The target is a possible restriction system protein from Pararhodospirillum photometricum, and the sequence used may be just one domain of it. The binder is a 113-residue nanobody.

Target: MPVDEAETRKRLMKMDPYAFEAHVVSFFEAEGVRAWVTKKSNDMGVDGFVDGPDGLIVIQCKRYALDNLVGAPEVQQFKGVIEENEALKGYIVTTSYFSTPAQASAAKSDRVVLVDGDELIRWHREERVTR

Starting nanobody: DVQLQASGGGSVQAGGSLRLSCVASQNIDDFDWMGWYRQVPGSQRERVALINDGGSSSAGSVEGRFTISRDNAKNSIYLQMNNLKPEDSAVYYCRAYLSSSYWGQGTQVTVSS

Predicted structure:
Amino acid sequence: MPVDEAETRKRLMKMDPYAFEAHVVSFFEAEGVRAWVTKKSNDMGVDGFVDGPDGLIVIQCKRYALDNLVGAPEVQQFKGVIEENEALKGYIVTTSYFSTPAQASAAKSDRVVLVDGDELIRWHREERVTR
Amino acid sequence: DVQLQASGGGSVQAGGSLRLSCVASQNIDDFDWMGWYRQVPGSQRERVALINDGGSSSAGSVEGRFTISRDNAKNSIYLQMNNLKPEDSAVYYCRAYLSSSYWGQGTQVTVSS
Repeated sequence: MPVDEAETRKRLMKMDPYAFEAHVVSFFEAEGVRAWVTKKSNDMGVDGFVDGPDGLIVIQCKRYALDNLVGAPEVQQFKGVIEENEALKGYIVTTSYFSTPAQASAAKSDRVVLVDGDELIRWHREERVTR
Repeated sequence: DVQLQASGGGSVQAGGSLRLSCVASQNIDDFDWMGWYRQVPGSQRERVALINDGGSSSAGSVEGRFTISRDNAKNSIYLQMNNLKPEDSAVYYCRAYLSSSYWGQGTQVTVSS
């Protein structure tokens, strides 16, 4: 089934922050696990949870304009969030992209999953989370 | 500050039952979710069961034997533990999430053969 990528990107950018978070969480729910957006919005770094079969997963969403990259400090901070929550792993999901240093930082961990704008569009096309 | 008080641990023979309780210092409707974890010495804590407004779940290792529930009027969650096995022996912790995690003091469960 073809996906209109331009229209999908427009829709994602029109969502308010909570709607974007709920949309991201819905992909995990579609895979048959319980997932939800956190009740209280704050700067603690978790926007959603997934109650996965092998453990808790944390989700952080960054709905950024395309020229606003997610940098290495943000990825490093997220590694701390994963550990603090005693999570199996965590997903950073952005409408934008990750800088080269951010990608390098994530690659040093087997618990950080990066989902950039292109991969998020692929979720829509394939109707499943990062494979 | 959120405080959680866990109780109900003890010693029991294999096949027996125990019921753990955790009372919160505030209205549990405020929490995003609550749950039970357990830990044996030398290992990381593992998830046993979770509950939120949308429902509950249990880890596969305890599925069908342990049931999490909550009573909002008593600001409490419970873990009904049936058909206990020696491998269920651990310190059990309750956990609540509200912008960050809060942990109760552990309660020891010991299951003998």

The site centres on a strand surface carrying target Trp36, Phe49, Asp51 and Leu56. Around it lie loop residues, including Arg34, Lys39, Asp43 and Glu86, and the helical Asn85. Numbering is sequential along each chain and follows no antibody scheme.

All structures and outcomes here come from a structural model, so they are plausible predictions that no experiment has checked. Each mutant is built on and compared with the working design, the best sequence up to that point. All changes are in the nanobody.

## Mutant 1

Combining D29Y and D32R in CDR1 with Y97R in CDR3 is predicted to be strongly damaging. Binder Asp29 and Asp32 hydrogen-bond to target Lys39, and binder Tyr97 rests on target Phe49. The mutant has no reliable placement, so the loss cannot be traced to one change.

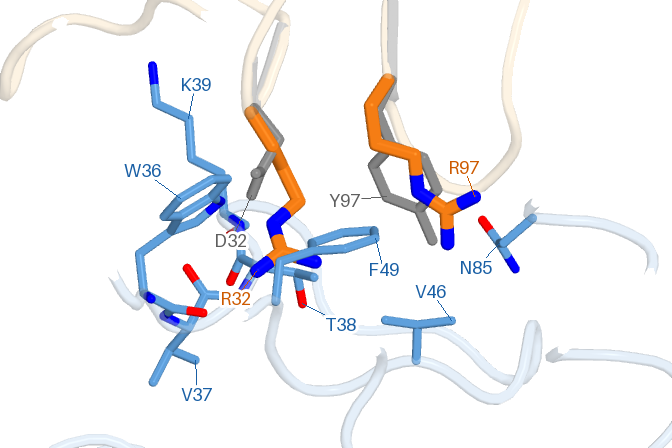
D32R and Y97R overlaid on the earlier pose near target Trp36, Lys39 and Phe49, with old side chains gray, new ones orange and target residues blue. These views use one predicted model apiece and draw its polar contacts as dashes; the text follows the consensus of the predictions, so the two can differ.

## Mutant 2

The CDR3 changes Y97I, S100Y and S101H give a far poorer predicted binder, with no dependable pose. They remove the ring lying against target Phe49 and enlarge two serines that only graze target Met44 and Asn85. Either lost packing or crowding could be responsible.

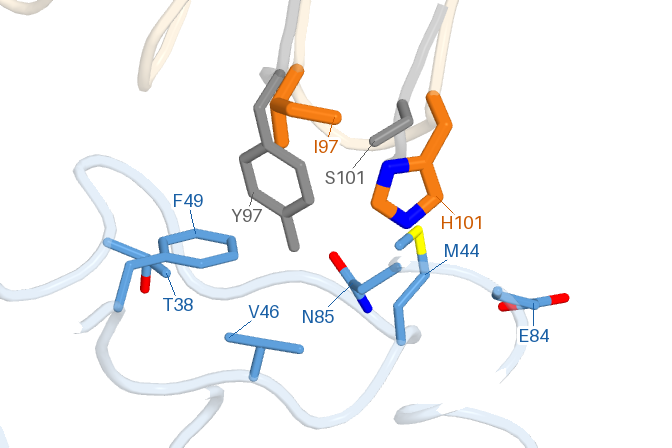
S101H and Y97I near target Phe49, Glu84 and Asn85.

## Mutant 3

In CDR2, L50R with G55W is predicted to be highly deleterious. Binder Leu50 lies against target Asp51, and the backbone of binder Gly55 bonds to target Arg34. The larger replacements may not fit, though the pose is too uncertain to tell.

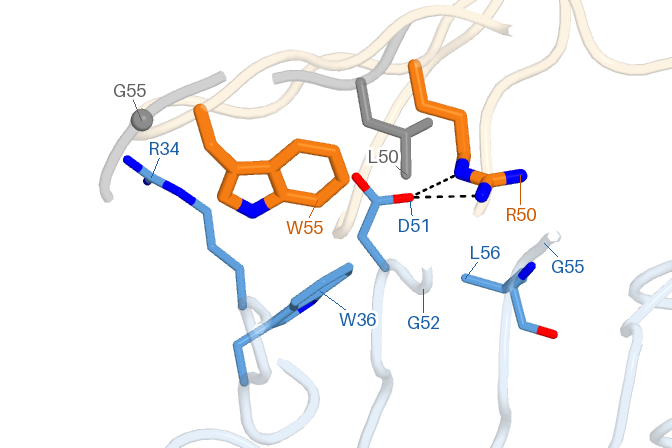
L50R and G55W near target Arg34, Trp36 and Asp51.

## Mutant 4

D30E, D32N and L98P together are predicted to be very damaging. Binder Glu30 and Pro98 both reach target Asn42, but binder Asn32, while still bonded to target Trp36, loses aspartate's hydrogen bond to the target Lys39 backbone. That bond may matter more than the added contacts.

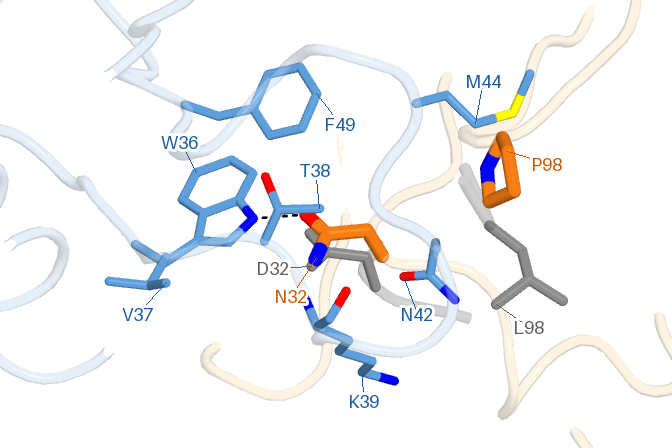
D32N and L98P near target Trp36, Lys39, Asn42 and Met44.

## Mutant 5

The combination of S56F, S57D and S99T is predicted to be neutral and is not adopted. Binder Phe56 finds no lasting partner, Asp57 replaces a hydrogen bond to target Asp51 with a like-charge approach, and Thr99 gives up a bond to target Asn42. The contacts do not explain why this costs so little.

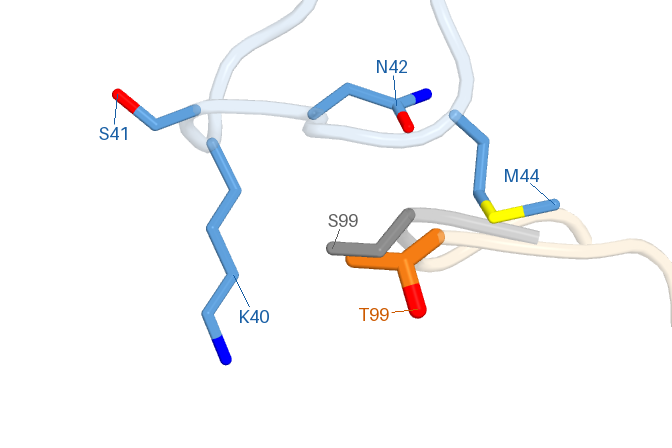
S99T near target Lys40, Asn42 and Met44.

## Mutant 6

W33F, Y97R and S101M are predicted to be advantageous, and all three enter the working design. In CDR1, Phe33 keeps tryptophan's contacts with target Trp36, Phe49 and Leu56. In CDR3, Arg97 still lies on target Phe49 but adds hydrogen bonds to target Asn85 and the Asp43 backbone, while Met101 packs against that asparagine. Arginine's long stem and polar tip seem suited to this mixed surface, suggesting that Y97R alone does not account for mutant 1.

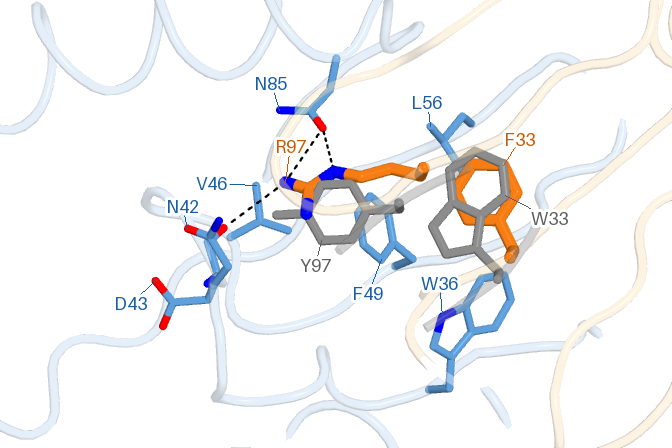
Y97R and W33F near target Trp36, Asp43, Phe49 and Asn85.

## Mutant 7

G54D and S58Y, both in CDR2, are predicted to be tolerated, leaving the working design as it is. Binder Asp54 only brushes target Arg34 and Trp36, and position 58 makes no consistent contact as either residue.

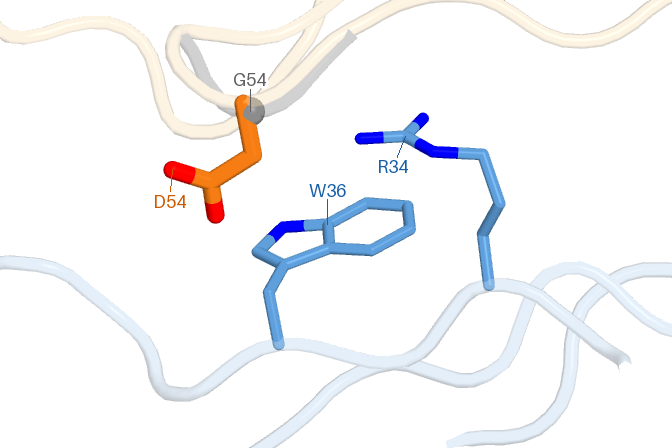
G54D near target Arg34 and Trp36.

## Mutant 8

With F31L, R97K and S99E, the nanobody is a poorer predicted binder. Binder Lys97 keeps the packing on target Phe49 but neither of arginine's hydrogen bonds, so positive charge alone appears insufficient. Binder Leu31 also loses a backbone bond to target Lys39, and Glu99 makes only glancing contact.

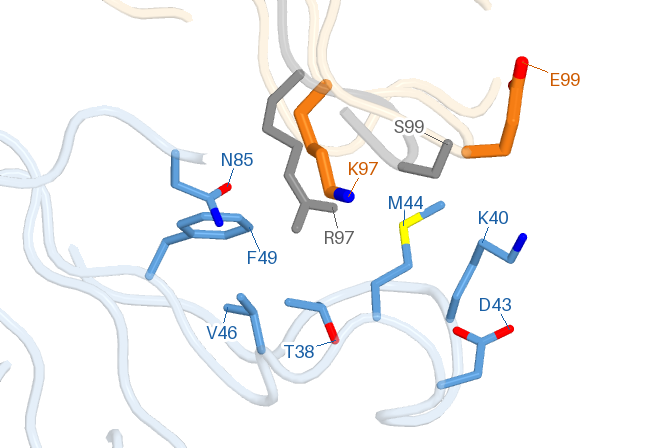
R97K and S99E near target Lys40, Asp43, Phe49 and Asn85.

## Mutant 9

Together, N52P, S58Y and S99R are predicted to be beneficial and are carried forward. Binder Pro52 trades a hydrogen bond to target Arg34 for packing against it, while staying on Trp36. Binder Arg99 settles on target Asn42 and Met44, which serine only skimmed, and binder Arg95 gains a salt bridge to target Glu86. Binder Tyr58 again has no steady partner, so the other two changes are likelier contributors.

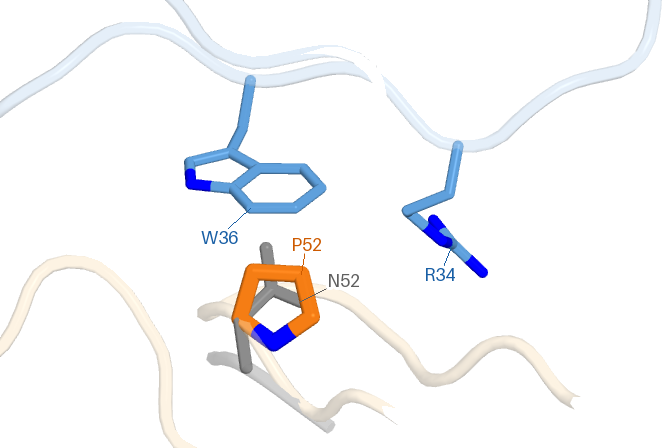
N52P beside target Arg34 and Trp36.

## Mutant 10

F31Y, D32L and R97I are predicted to be severely deleterious, and the model finds no trustworthy pose. Binder Asp32 bonds to target Asn42 and the Lys39 backbone, and binder Arg97 to target Asn42, Asp43 and Asn85. Leucine and isoleucine cannot form such side-chain hydrogen bonds, a plausible cause.

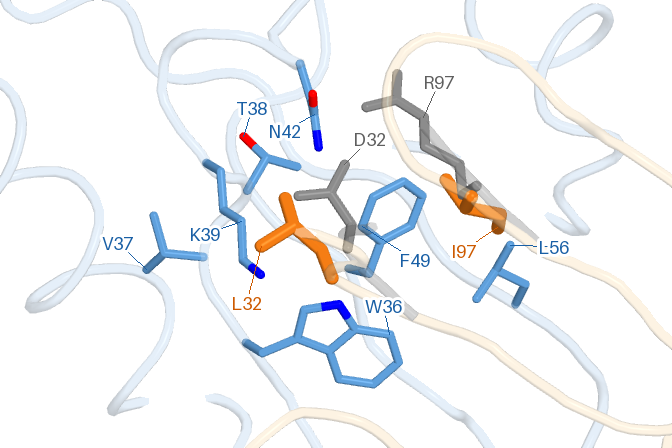
D32L and R97I overlaid on the earlier pose near target Lys39, Asn42 and Phe49.

## Mutant 11

Introducing P52N, S57T and M101S yields a poorer predicted binder. Binder Thr57 preserves the hydrogen bond to target Asp51, but the two reversions shed packing: position 52 on target Arg34, and position 101 on target Phe49 and Asn85. The salt bridge to target Glu86 also disappears.

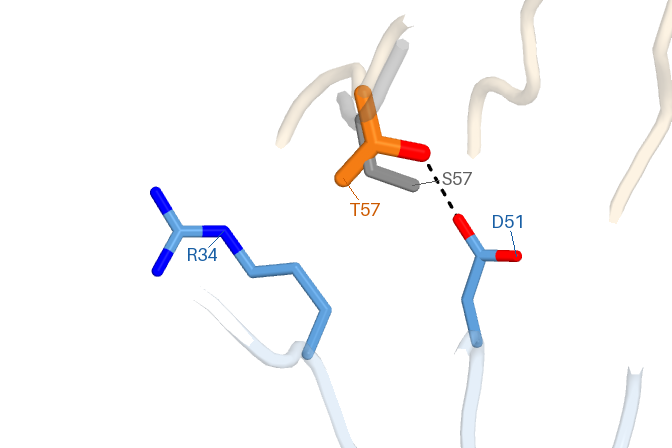
S57T beside target Arg34 and Asp51.

## Mutant 12

The pair F31W and P52Y is predicted to be damaging. Binder Trp31 keeps the backbone bond to target Lys39, and Tyr52 still meets target Arg34 and Trp36. Binder Met101 slips off target Phe49, but otherwise the contacts offer little explanation.

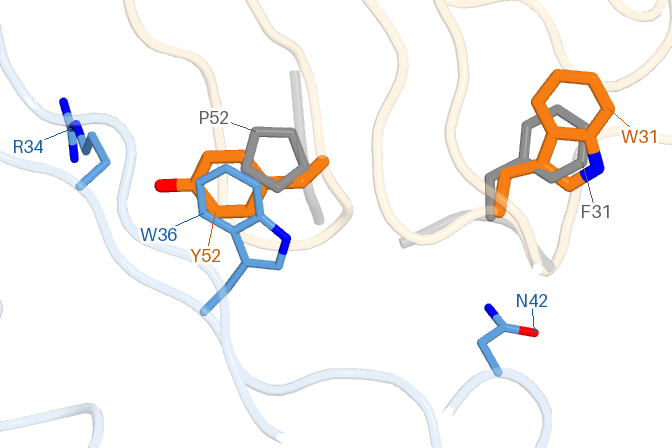
P52Y and F31W near target Arg34, Trp36 and Asn42.

## Mutant 13

G55S, S57D and R97S make a much poorer predicted binder. Binder Ser97 loses arginine's hydrogen bonds and scarcely reaches target Phe49. Binder Asp57 disengages from target Arg34 and Asp51, while Ser55 stays marginal. Since S57D is part of the neutral mutant 5, the shortened side chain at 97 is the stronger suspect.

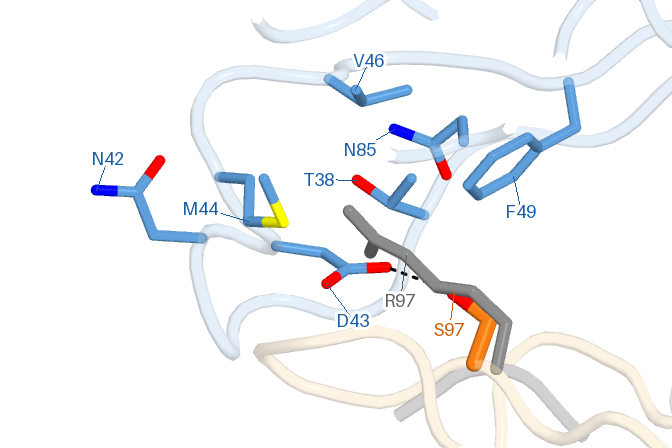
R97S near target Asp43, Val46, Phe49 and Asn85.

## Mutant 14

The set F33Y, D53V and R97K is predicted to be deleterious. Binder Tyr33 loses touch with target Leu56, Val53 cannot keep aspartate's salt bridge to target Lys39, and Lys97 again packs on target Phe49 without hydrogen bonding. Any of these could contribute.

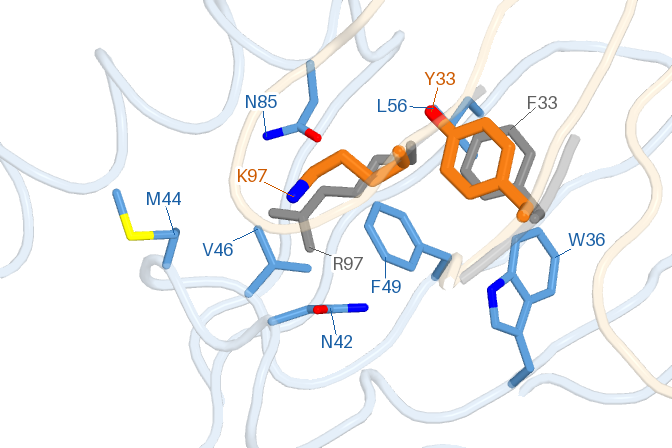
R97K and F33Y near target Trp36, Phe49, Leu56 and Asn85.

## Mutant 15

D32R with R99L is predicted to be heavily damaging, leaving no credible pose. Binder Arg99 had covered target Asn42 and Met44. As in mutant 1, a long cation replaces the compact Asp32 next to target Lys39, which probably disrupts the hydrogen bonds there.

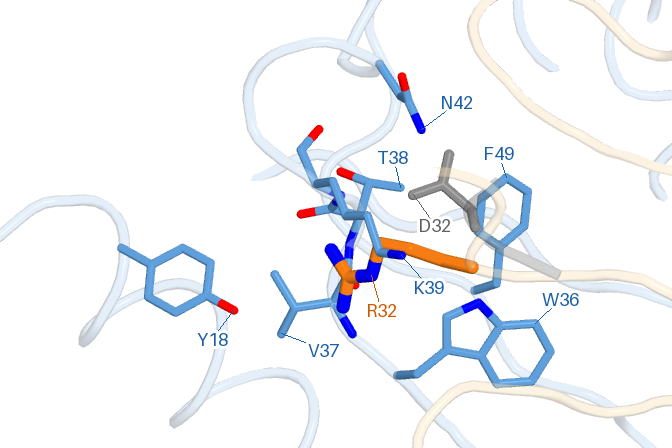
D32R overlaid on the earlier pose near target Trp36, Thr38 and Lys39.

## Mutant 16

A nanobody carrying F33Y and D53T is a poorer predicted binder, even with Arg97 intact. Binder Tyr33 again misses target Leu56, perhaps because its hydroxyl suits that nonpolar patch badly. Binder Thr53 forfeits the salt bridge to target Lys39, and two CDR1 backbone bonds to that lysine also go.

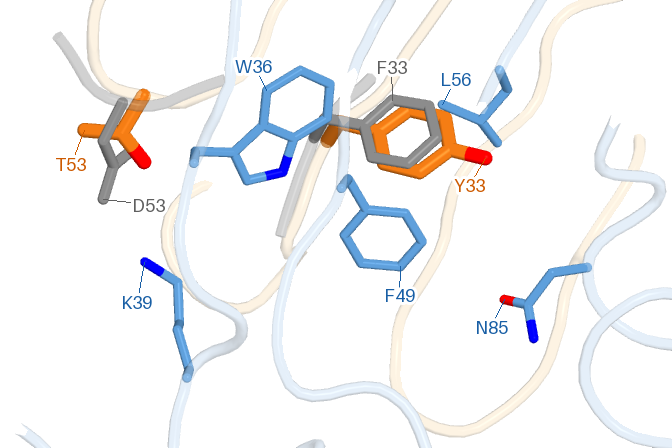
F33Y and D53T near target Trp36, Lys39, Phe49 and Leu56.

## Mutant 17

D29S and L98Y are predicted to be advantageous and join the working design. Binder Ser29 retains the backbone bond to target Lys39, while Tyr98 has no stable contact where leucine grazed target Asn42. The benefit may be indirect: binder Arg97 gains a salt bridge to target Asp43, although binder Asp32 now sits near that same negative charge.

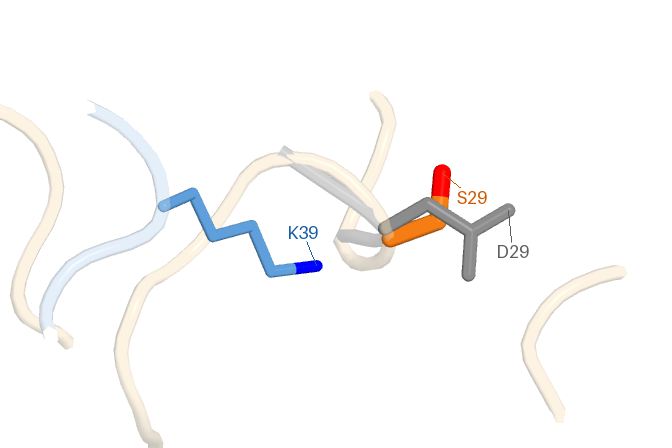
D29S beside target Lys39.

## Mutant 18

For S56Y and S57G, the prediction is a far poorer binder. Both binder serines contact target Arg34, and Ser57 hydrogen-bonds to target Asp51, whereas neither replacement holds a contact. This stretch of CDR2 appears to let go, and the salt bridge to target Asp43 is lost too.

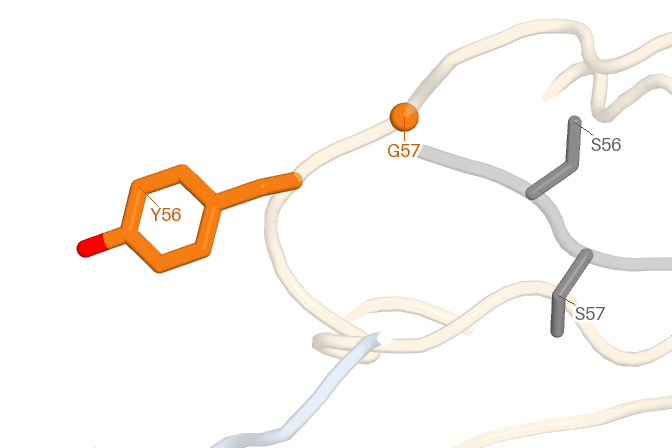
S57G and S56Y with the old binder overlaid on the new pose, where no target residue is close enough to draw.

## What the target wants

The best design is mutant 17, a far better predicted binder than the start, with a confidently modelled interface. It carries D29S, W33F, N52P, S58Y, Y97R, L98Y, S99R and S101M.

Final nanobody: DVQLQASGGGSVQAGGSLRLSCVASQNISDFDFMGWYRQVPGSQRERVALIPDGGSSYAGSVEGRFTISRDNAKNSIYLQMNNLKPEDSAVYYCRARYRSMYWGQGTQVTVSS

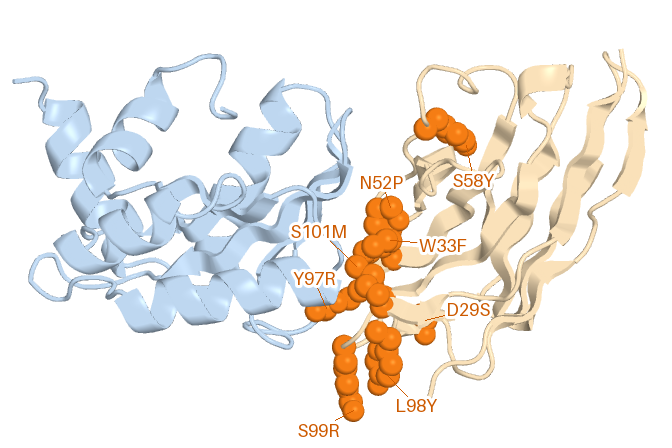
The final complex, with the target pale blue, the binder pale orange and side chains that differ from the start as orange spheres.

Because changes always come in groups, preferences at single positions are inferences. The predictions favor a nonpolar core, with binder Phe33 on target Trp36, Phe49 and Leu56, Pro52 on target Arg34 and Trp36, and Met101 on target Phe49 and Asn85. At binder position 97 they favor arginine, which combines packing on target Phe49 with polar bonds to Asp43 and Asn85.

Around this core, they favor binder Asp32 and Asp53 facing target Lys39, and a small hydroxyl side chain at 57 for target Asp51. Binder Arg47 and Arg95, never varied, supply salt bridges to target Asp51 and Glu86. The predictions disfavor combinations that replace Asp32, neutralize Asp53, put tyrosine at 33, substitute lysine, serine or isoleucine at 97, or bring bulky residues into positions 52 and 55.